# Fitting a helical minibinder to the β-sheet of a histidine kinase domain

This site poses a problem of mixed chemistry. Its β-strands display small, largely hydrophobic side chains, bordered by aspartates, arginines and exposed backbone groups. A binder has to cover the greasy patch while giving those polar groups suitable partners.

The target is a histidine kinase domain-containing protein from Streptomyces klenkii, possibly just one domain of it: MLARLRGVERRIAEAASLFRESLAGIDDAEPGRELHATLVADCRAFAERTGILARCVGVTPVPELDAERRRALVAVAREALLNVEKHARAGSVVVSLASLDGGVSMAVADDGLGLAGDPDPAWSSGRGLLAARERLERLGGTLSVVSDEDGGLTVRAWLP

The starting binder is a 76-residue minibinder that approaches it with two helices: SEEERREKIRRLARLLKKMAEMMLIFAIIYLEKLEDAEDEEEREEYIETLIDIFVNFLKNIAEVIIDYLEDMEEEE

Folding the sequences together gives this model.
């Protein structure tokens, strides 16, 4: 085990060095940093509280959102994370951000049981997610929930 | 224990797989946009976005692995 981990570390350090060199032109102060930073903090707090591995990833740079839109997406993420904790029996969860059609796409995906493994009517009725969907729809956005092919559940939100 | 370490690695692998799946979805979306683009400015924009997706994918994978290895060193 230790020898394999040392080999992995060396390969990662080499790849990370090359990757960081190519990233030198990417500005960390880009638009959308407040949303991303909030979700990173939420994932960290979630992982510390639950023991579930949690990571927020920026897939593309995203446009800056006003405070109302940021709060709406953060509320969706927090509700989805709560449902992962209560229902998914997951070991990990990823929160992603990407630009799509001039707006922001956010997804919360876990590696748990998905809808087929959770008979809880509260989760399937989605009262928290229903309220979040209505909030997003009032802002011109969308929310969907999908069981993934390989297991787990993805909550996907978009705001213009 | 060795079993605990193996389980941590399996959880990490599932996290990395989920990250890759989420990023690939957008690579496919932007490849389709590139195929449907009507002018050179749109094509260049979508190509730049695809490059961003690839670069960010590598960055995020590396950060997860580095953080995991750093956490293991602190436990020793």
């Amino acid at each position: 085990m230790l020898a394999r981990l040392r080999g992995v570390e060396r390969r990662i350090a080499e790849a990370a060095s090359l990757f960081r060199e190519s990233l030198a032109g990417i500005d960390d102060a880009e638009p959308g940093r407040e949303l991303h930073a909030t979700l990173v903090a939420d994932c960290r707090a979630f992982a510390e509280r639950t023991g579930i591995l949690a990571r927020c990833v920026g897939v593309t740079p995203v446009p800056e959102l006003d405070a109302e839109r940021r709060r709406a997406l953060v509320a969706v993420a927090r509700e989805a994370l709560l449902n992962v904790e209560k229902h998914a029996r997951a070991g990990s969860v990823v929160v992603s951000l990407a630009s799509l059609d001039g707006g922001v796409s956010m997804a919360v995906a876990d590696d748990g049981l998905g809808l087929a493994g959770d008979p809880d009517p509260a989760w399937s009725s989605g009262r928290g997610l229903l309220a979040a969907r209505e909030r997003l729809e009032r802002l011109g956005g969308t929310l969907s929930v999908v069981s993934d092919e390989d297991g787990g559940l993805t909550v996907r939100a978009w705001l213009p | 224990s060795e079993e605990e370490r193996r389980e941590k690695i399996r959880r990490l692998a599932r996290l990395l797989k989920k990250m890759a799946e989420m990023m690939l979805i957008f690579a496919i979306i932007y490849l389709e946009k590139l195929e449907d683009a009507e002018d050179e400015e749109e094509r260049e924009e979508y190509i730049e976005t695809l490059i961003d997706i690839f670069v960010n994918f590598l960055k995020n994978i590396a950060e997860v692995i580095i953080d995991y290895l750093e956490d293991m060193e602190e436990e020793e």

Every structure and binding effect here is a computer prediction, not a measurement. Each trial mutates the template, meaning the best design so far, and is compared with it. Mutations come in pairs, so neither partner can usually take sole credit or blame.

## Helix 2 and the middle of helix 1

Trial 1, I66V with L69E, scores level with the template. On helix 2, I66 only grazes target I12, A16 and R20, while L69 rests against target E9. Neither replacement keeps a lasting contact, which suggests that this stretch contributes little.

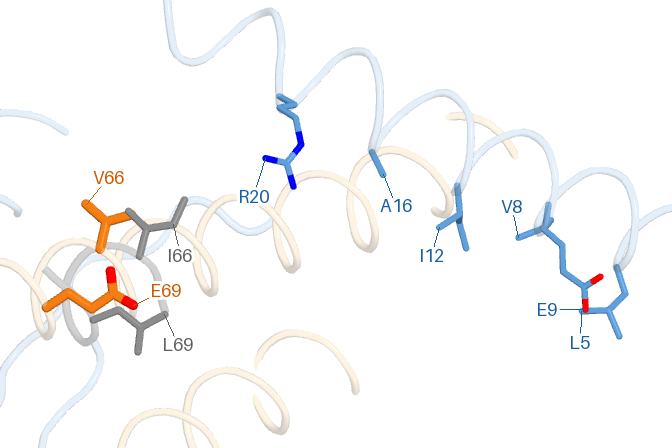
I66V and L69E near target E9, I12, A16 and R20, with old side chains gray, new ones orange and target residues blue. The close-ups each come from a single predicted structure, whose polar contacts are dashed; the text goes by what most predictions agree on, which may be fewer bonds.

Trial 2 combines E21Q and M22L and scores above the template. On helix 1, E21 puts a negative charge beside target D150, whereas neutral Q21 hydrogen-bonds to it. L22 keeps methionine's contacts with target V94, S96 and A109 but loses target A107. Trading repulsion for a hydrogen bond is the likeliest explanation, though L22 may contribute. Both mutations enter the template.

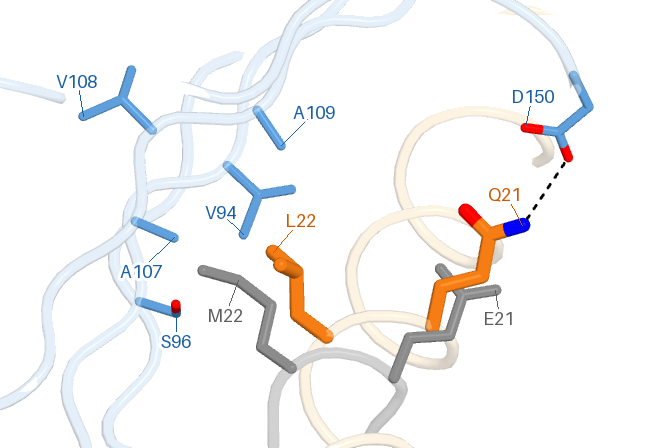
M22L and E21Q with target V94, S96, A107, A109 and D150.

In trial 3, E48D and E70W leave the score essentially unchanged. Both helix 2 glutamates start without a stable partner on the target. D48 finds a salt bridge to target R11, and W70 finds nothing. An exposed ion pair competes with water, which may be why it brings no gain.

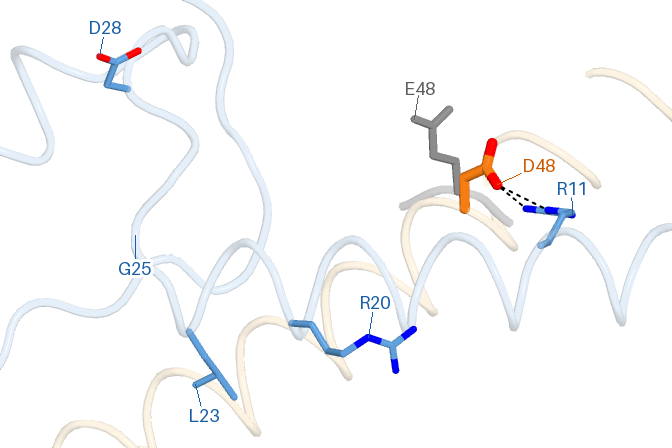
E48D with target R11, R20, L23 and D28.

## The sheet's flanks and the neighboring helices

Y30F with K59G, trial 4, scores far below the template. In helix 1, Y30 hydrogen-bonds to the backbone of target S99. F30 lacks the hydroxyl and leans on target L100, which binder F26 stops contacting. K59 has no persistent contact in this template, and G59 just brushes target F19. The missing hydrogen bond is one suspect, but glycine could also destabilize helix 2.

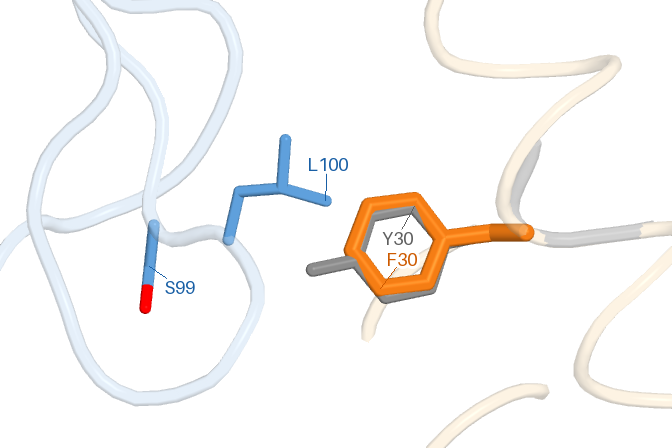
Y30F with target S99 and L100, the old binder overlaid on the new pose.

Trial 5 tries K59N and E70M, with a neutral result. N59 settles against target F19 and L23, while M70, like the glutamate before it, stays unengaged. Lysine therefore seems dispensable at binder position 59.

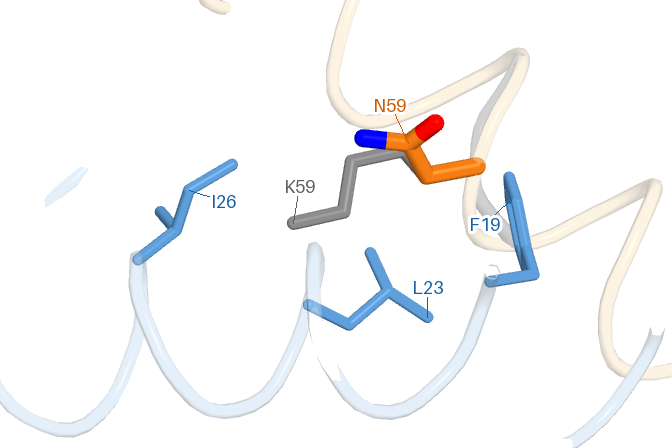
K59N with target F19, L23 and I26, the old binder overlaid on the new pose.

For trial 6, L15N and L69N are computed to be strongly unfavorable. L15, in helix 1, lies against target R55, S92 and V94. N15 touches target L53 and S92 and hydrogen-bonds to target R55, but loses target V94; binder E63 also loses its salt bridge to that arginine. Position 69 makes no lasting contact either way, so suspicion falls on N15, which is short, polar and a poor helix former.

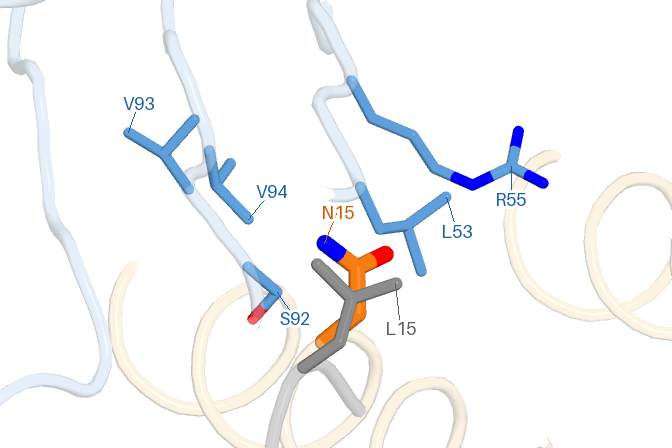
L15N with target L53, R55, S92 and V94.

V55A and A62M make no appreciable difference in trial 7. Binder V55 only skims target I12, and A55, A62 and M62 all lack a consistent contact. These helix 2 positions appear peripheral.

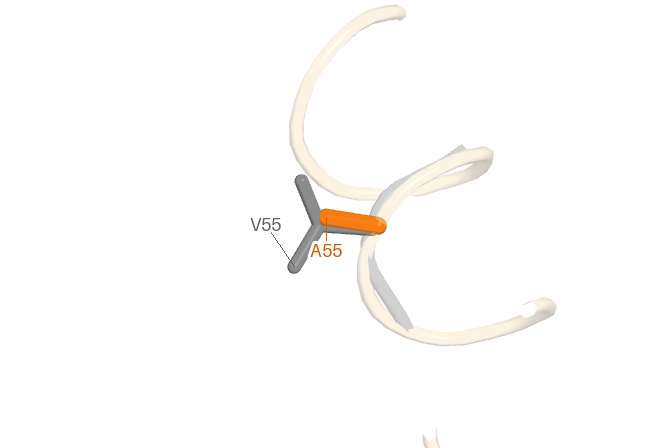
V55A, with the old binder overlaid on the new pose and no target residue near enough to draw.

Trial 8 pairs L15I with Y30F and scores far below the template. I15 keeps leucine's neighbors and adds target L53, although its β-branching is less suited to a helix. F30 again forfeits the hydrogen bond to target S99, and binder F26 again leaves target L100. The repetition points toward Y30F without clearing I15.

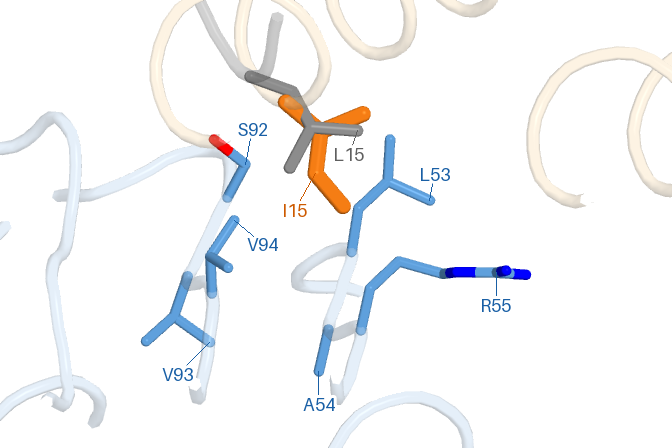
L15I with target L53, R55, S92 and V94.

With K17V and E63Q, trial 9 roughly ties the template. V17 gives up helix 1's salt bridge to target D150, and Q63 reduces helix 2's salt bridge with target R55 to a glancing touch. Neither ion pair seems essential.

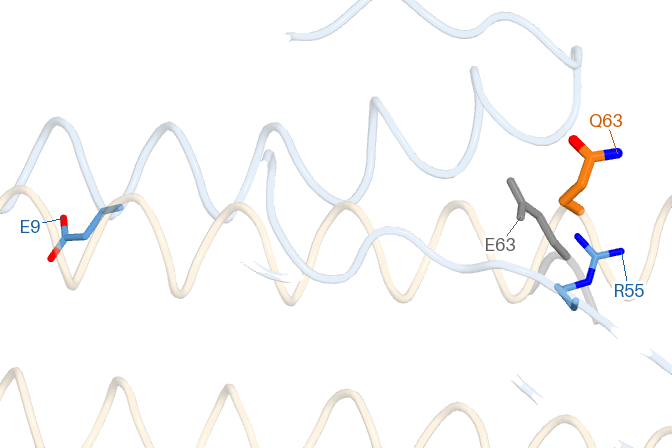
E63Q with target E9 and R55.

Trial 10 introduces Y30W and E70W, a pair computed to be highly unfavorable. W30 hardly reaches target S99 and loses the hydrogen bond, while binder F26 once more parts from target L100. Previously unengaged position 70 now meets target A13. Since E70W is tolerated in trial 3, losing the tyrosine is the more plausible cause.

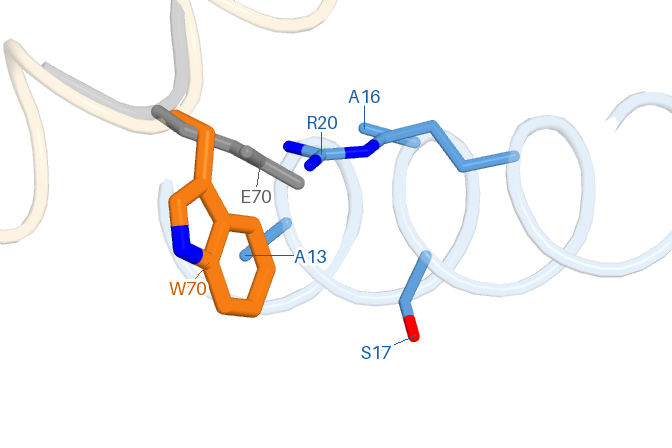
E70W with target A13, A16, S17 and R20, the old binder overlaid on the new pose.

## The hydrophobic center

M19F plus F26W scores below the template in trial 11. Both sit in helix 1, facing the sheet. F19 keeps methionine's contacts with target V57 and V94 and adds target R55; W26 keeps phenylalanine's with target V59, A98, L100 and S105. However, binder L22 loses target V94 and A109, and binder K18 loses its hydrogen bond to the backbone of target G151. The larger rings may prop the helix away from the sheet.

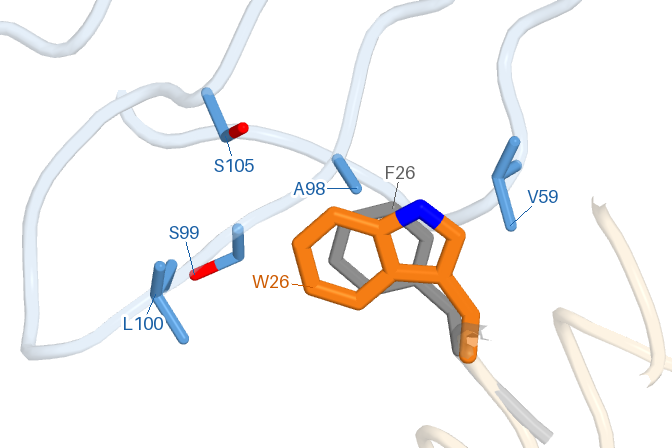
F26W with target V59, A98, L100 and S105.

In trial 12, Q21W and I53F score far below the template. Q21 normally hydrogen-bonds to target D150, and I53 on helix 2 nestles against target V59 and T60. The mutant cannot be placed reliably on the target, so there are no trustworthy new contacts to explain the drop.

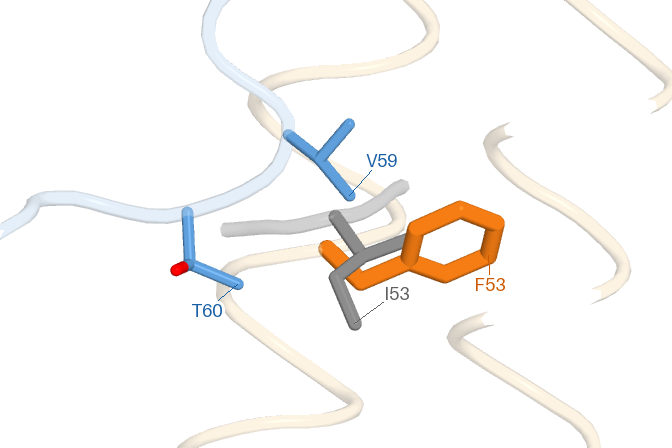
I53F with target V59 and T60.

Trial 13, L22M with F26W, is computed to be very unfavorable. M22 keeps target S96 but exchanges target V94 and A109 for target V57 and V59. W26 retains phenylalanine's neighbors. Both designs carrying W26 decline and lose the same contacts at position 22, suggesting that the indole is too bulky, though it is never tested alone.

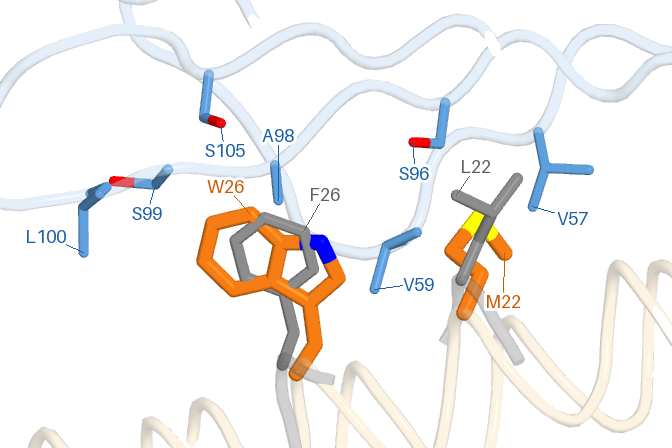
F26W and L22M with target V57, V59, S96, A98 and L100, the old binder overlaid on the new pose.

## The polar borders and the strand-edge loop

Trial 14 brings L15Q and I25Y, which together score above the template. Q15 replaces leucine's firm contacts with light ones along target L53 to R55 and S92 to V94. Further along helix 1, I25 scarcely reaches target R156, whereas Y25 lies against it. Aromatic rings pair well with arginine's flat, charged head, so this may supply the gain. Both mutations are carried forward.

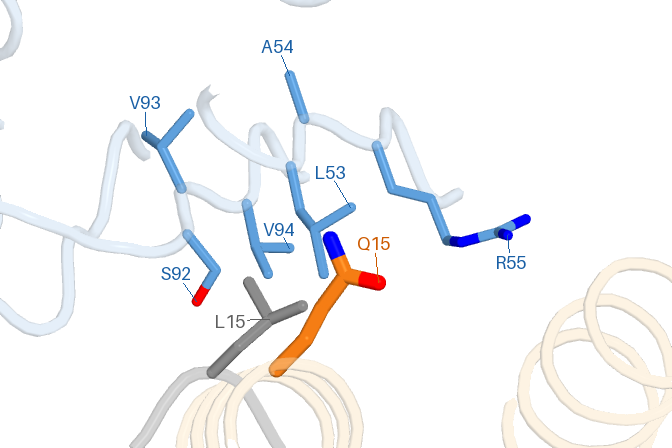
L15Q with target L53, R55, S92, V93 and V94.

Q15N and I53L, in trial 15, score far below the new template. N15 sits more firmly against target L53, R55 and S92 and hydrogen-bonds to the backbone of target V93. Binder L53 keeps target V59 but loses target T60. Either could be responsible, but asparagine at 15 again accompanies a large drop despite making a hydrogen bond.

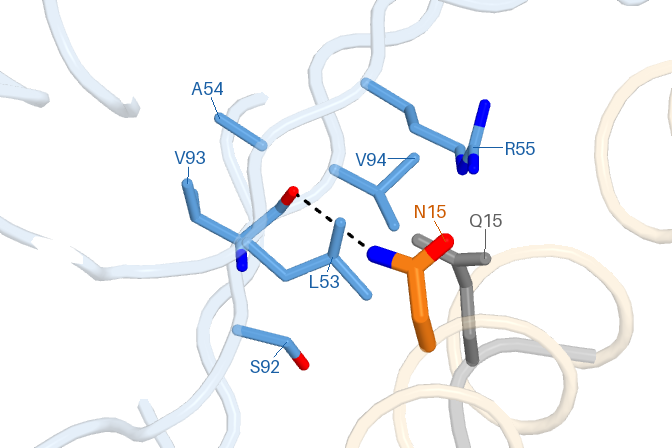
Q15N with target L53, R55, S92 and V93.

Trial 16 tests L12A and N56F and comes out below the template. Helix 1 position 12 only brushes target L53 before and after. On helix 2, F56 spreads over target I26 and G58 to P61, but sacrifices asparagine's hydrogen bond to the backbone of target V59. Covering a backbone group without satisfying it may cost more than the added packing returns.

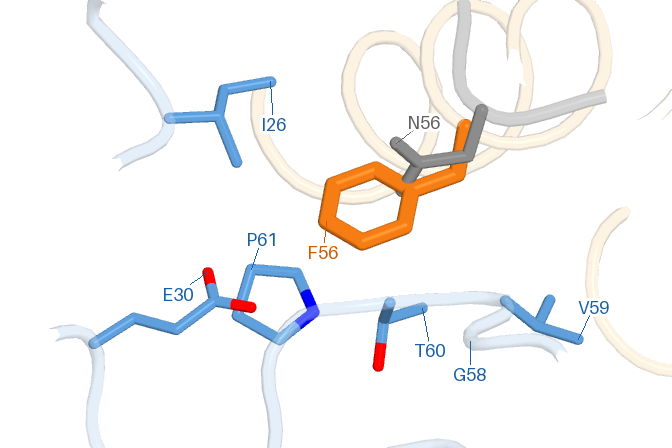
N56F with target I26, G58, V59, T60 and P61.

In trial 17, M23H with D52T is computed to be favorable. On helix 1, H23 turns methionine's faint contact with target V59 into a solid one. On helix 2, D52 rests on target P61, while T52 lightly touches target V59, T60 and P61. Closer packing and removing a charge beside this largely nonpolar loop could both help. Both join the template.

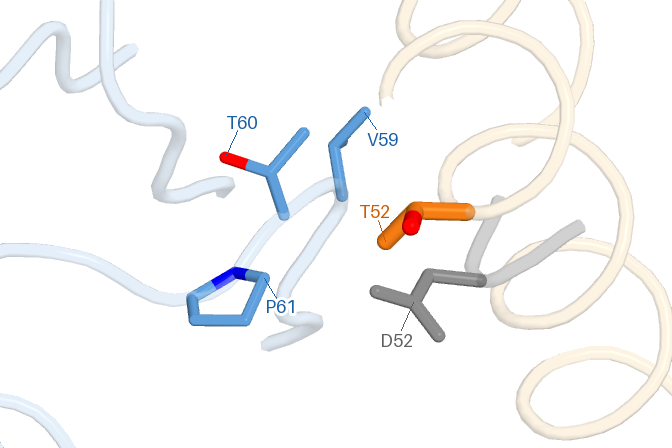
D52T with target V59, T60 and P61.

Trial 18, F26H and E63S, scores on a par with the template. H26 keeps target V59 and A98 but loses target L100 and S105, and binder I29 picks up target L100. S63 hydrogen-bonds to target R55, which E63 by now only grazes. A smaller ring seems acceptable at 26, perhaps because of these compensations.

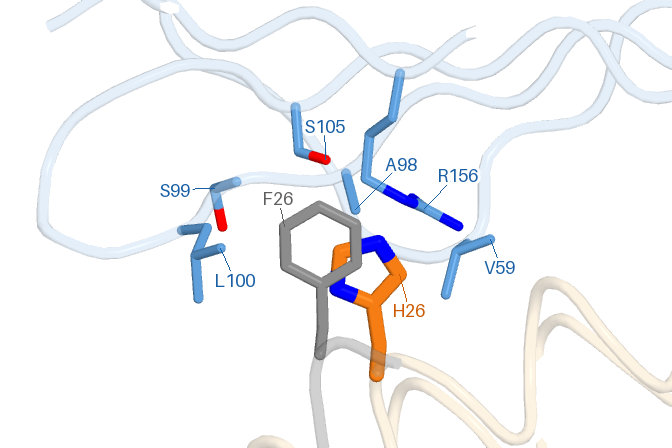
F26H with target V59, A98, L100 and S105.

Y25F and E76R barely move the score in trial 19. F25 lies against target R156 just as tyrosine does, suggesting that the hydroxyl is unnecessary. At the binder's tail, R76 loses glutamate's salt bridge to target R6 with no evident penalty.

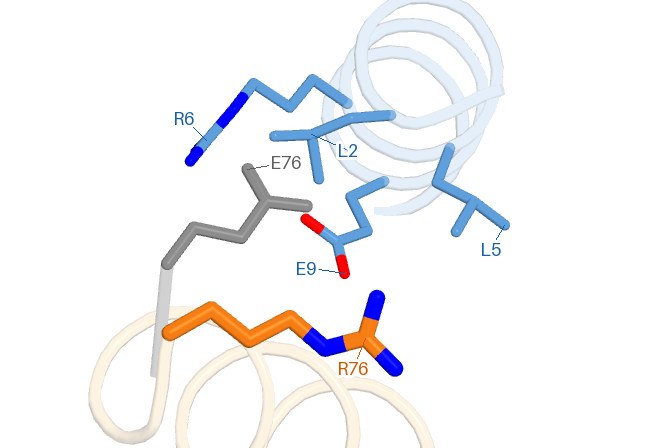
E76R with target L2, L5, R6 and E9.

## The interface as a whole

The best design is the trial 17 template, carrying L15Q, E21Q, M22L, M23H, I25Y and D52T. It scores far above the start, and its interface is predicted with confidence.

Its sequence is: SEEERREKIRRLARQLKKMAQLHLYFAIIYLEKLEDAEDEEEREEYIETLITIFVNFLKNIAEVIIDYLEDMEEEE

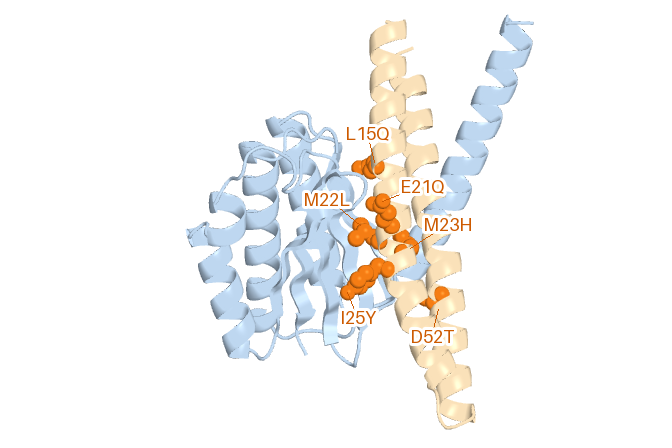
The final complex, with the target pale blue, the binder pale orange and side chains that differ from the start as orange spheres.

The predictions favor moderately sized side chains over the sheet: binder M19 and L22 around target V94, and H23, F26 and I53 around target V59. They also favor hydrogen bonds to exposed backbone, from binder Y30 to target S99 and binder N56 to target V59. At the borders, they prefer a neutral hydrogen-bonding residue at binder 21 facing target D150 and an aromatic ring at 25 against target R156. Glutamine at 15 and threonine at 52 fit as well.

Binder R14, K18, K33 and D67 form salt bridges with target D111, D148, D101 and R55, respectively, but their importance is untested. Ion pairs at binder 17, 48, 63 and 76 appear optional. Although no mutation is tested alone, the predictions argue against replacing Y30 or N56, putting asparagine at 15, or adding larger aromatic rings at 19, 21, 26 or 53.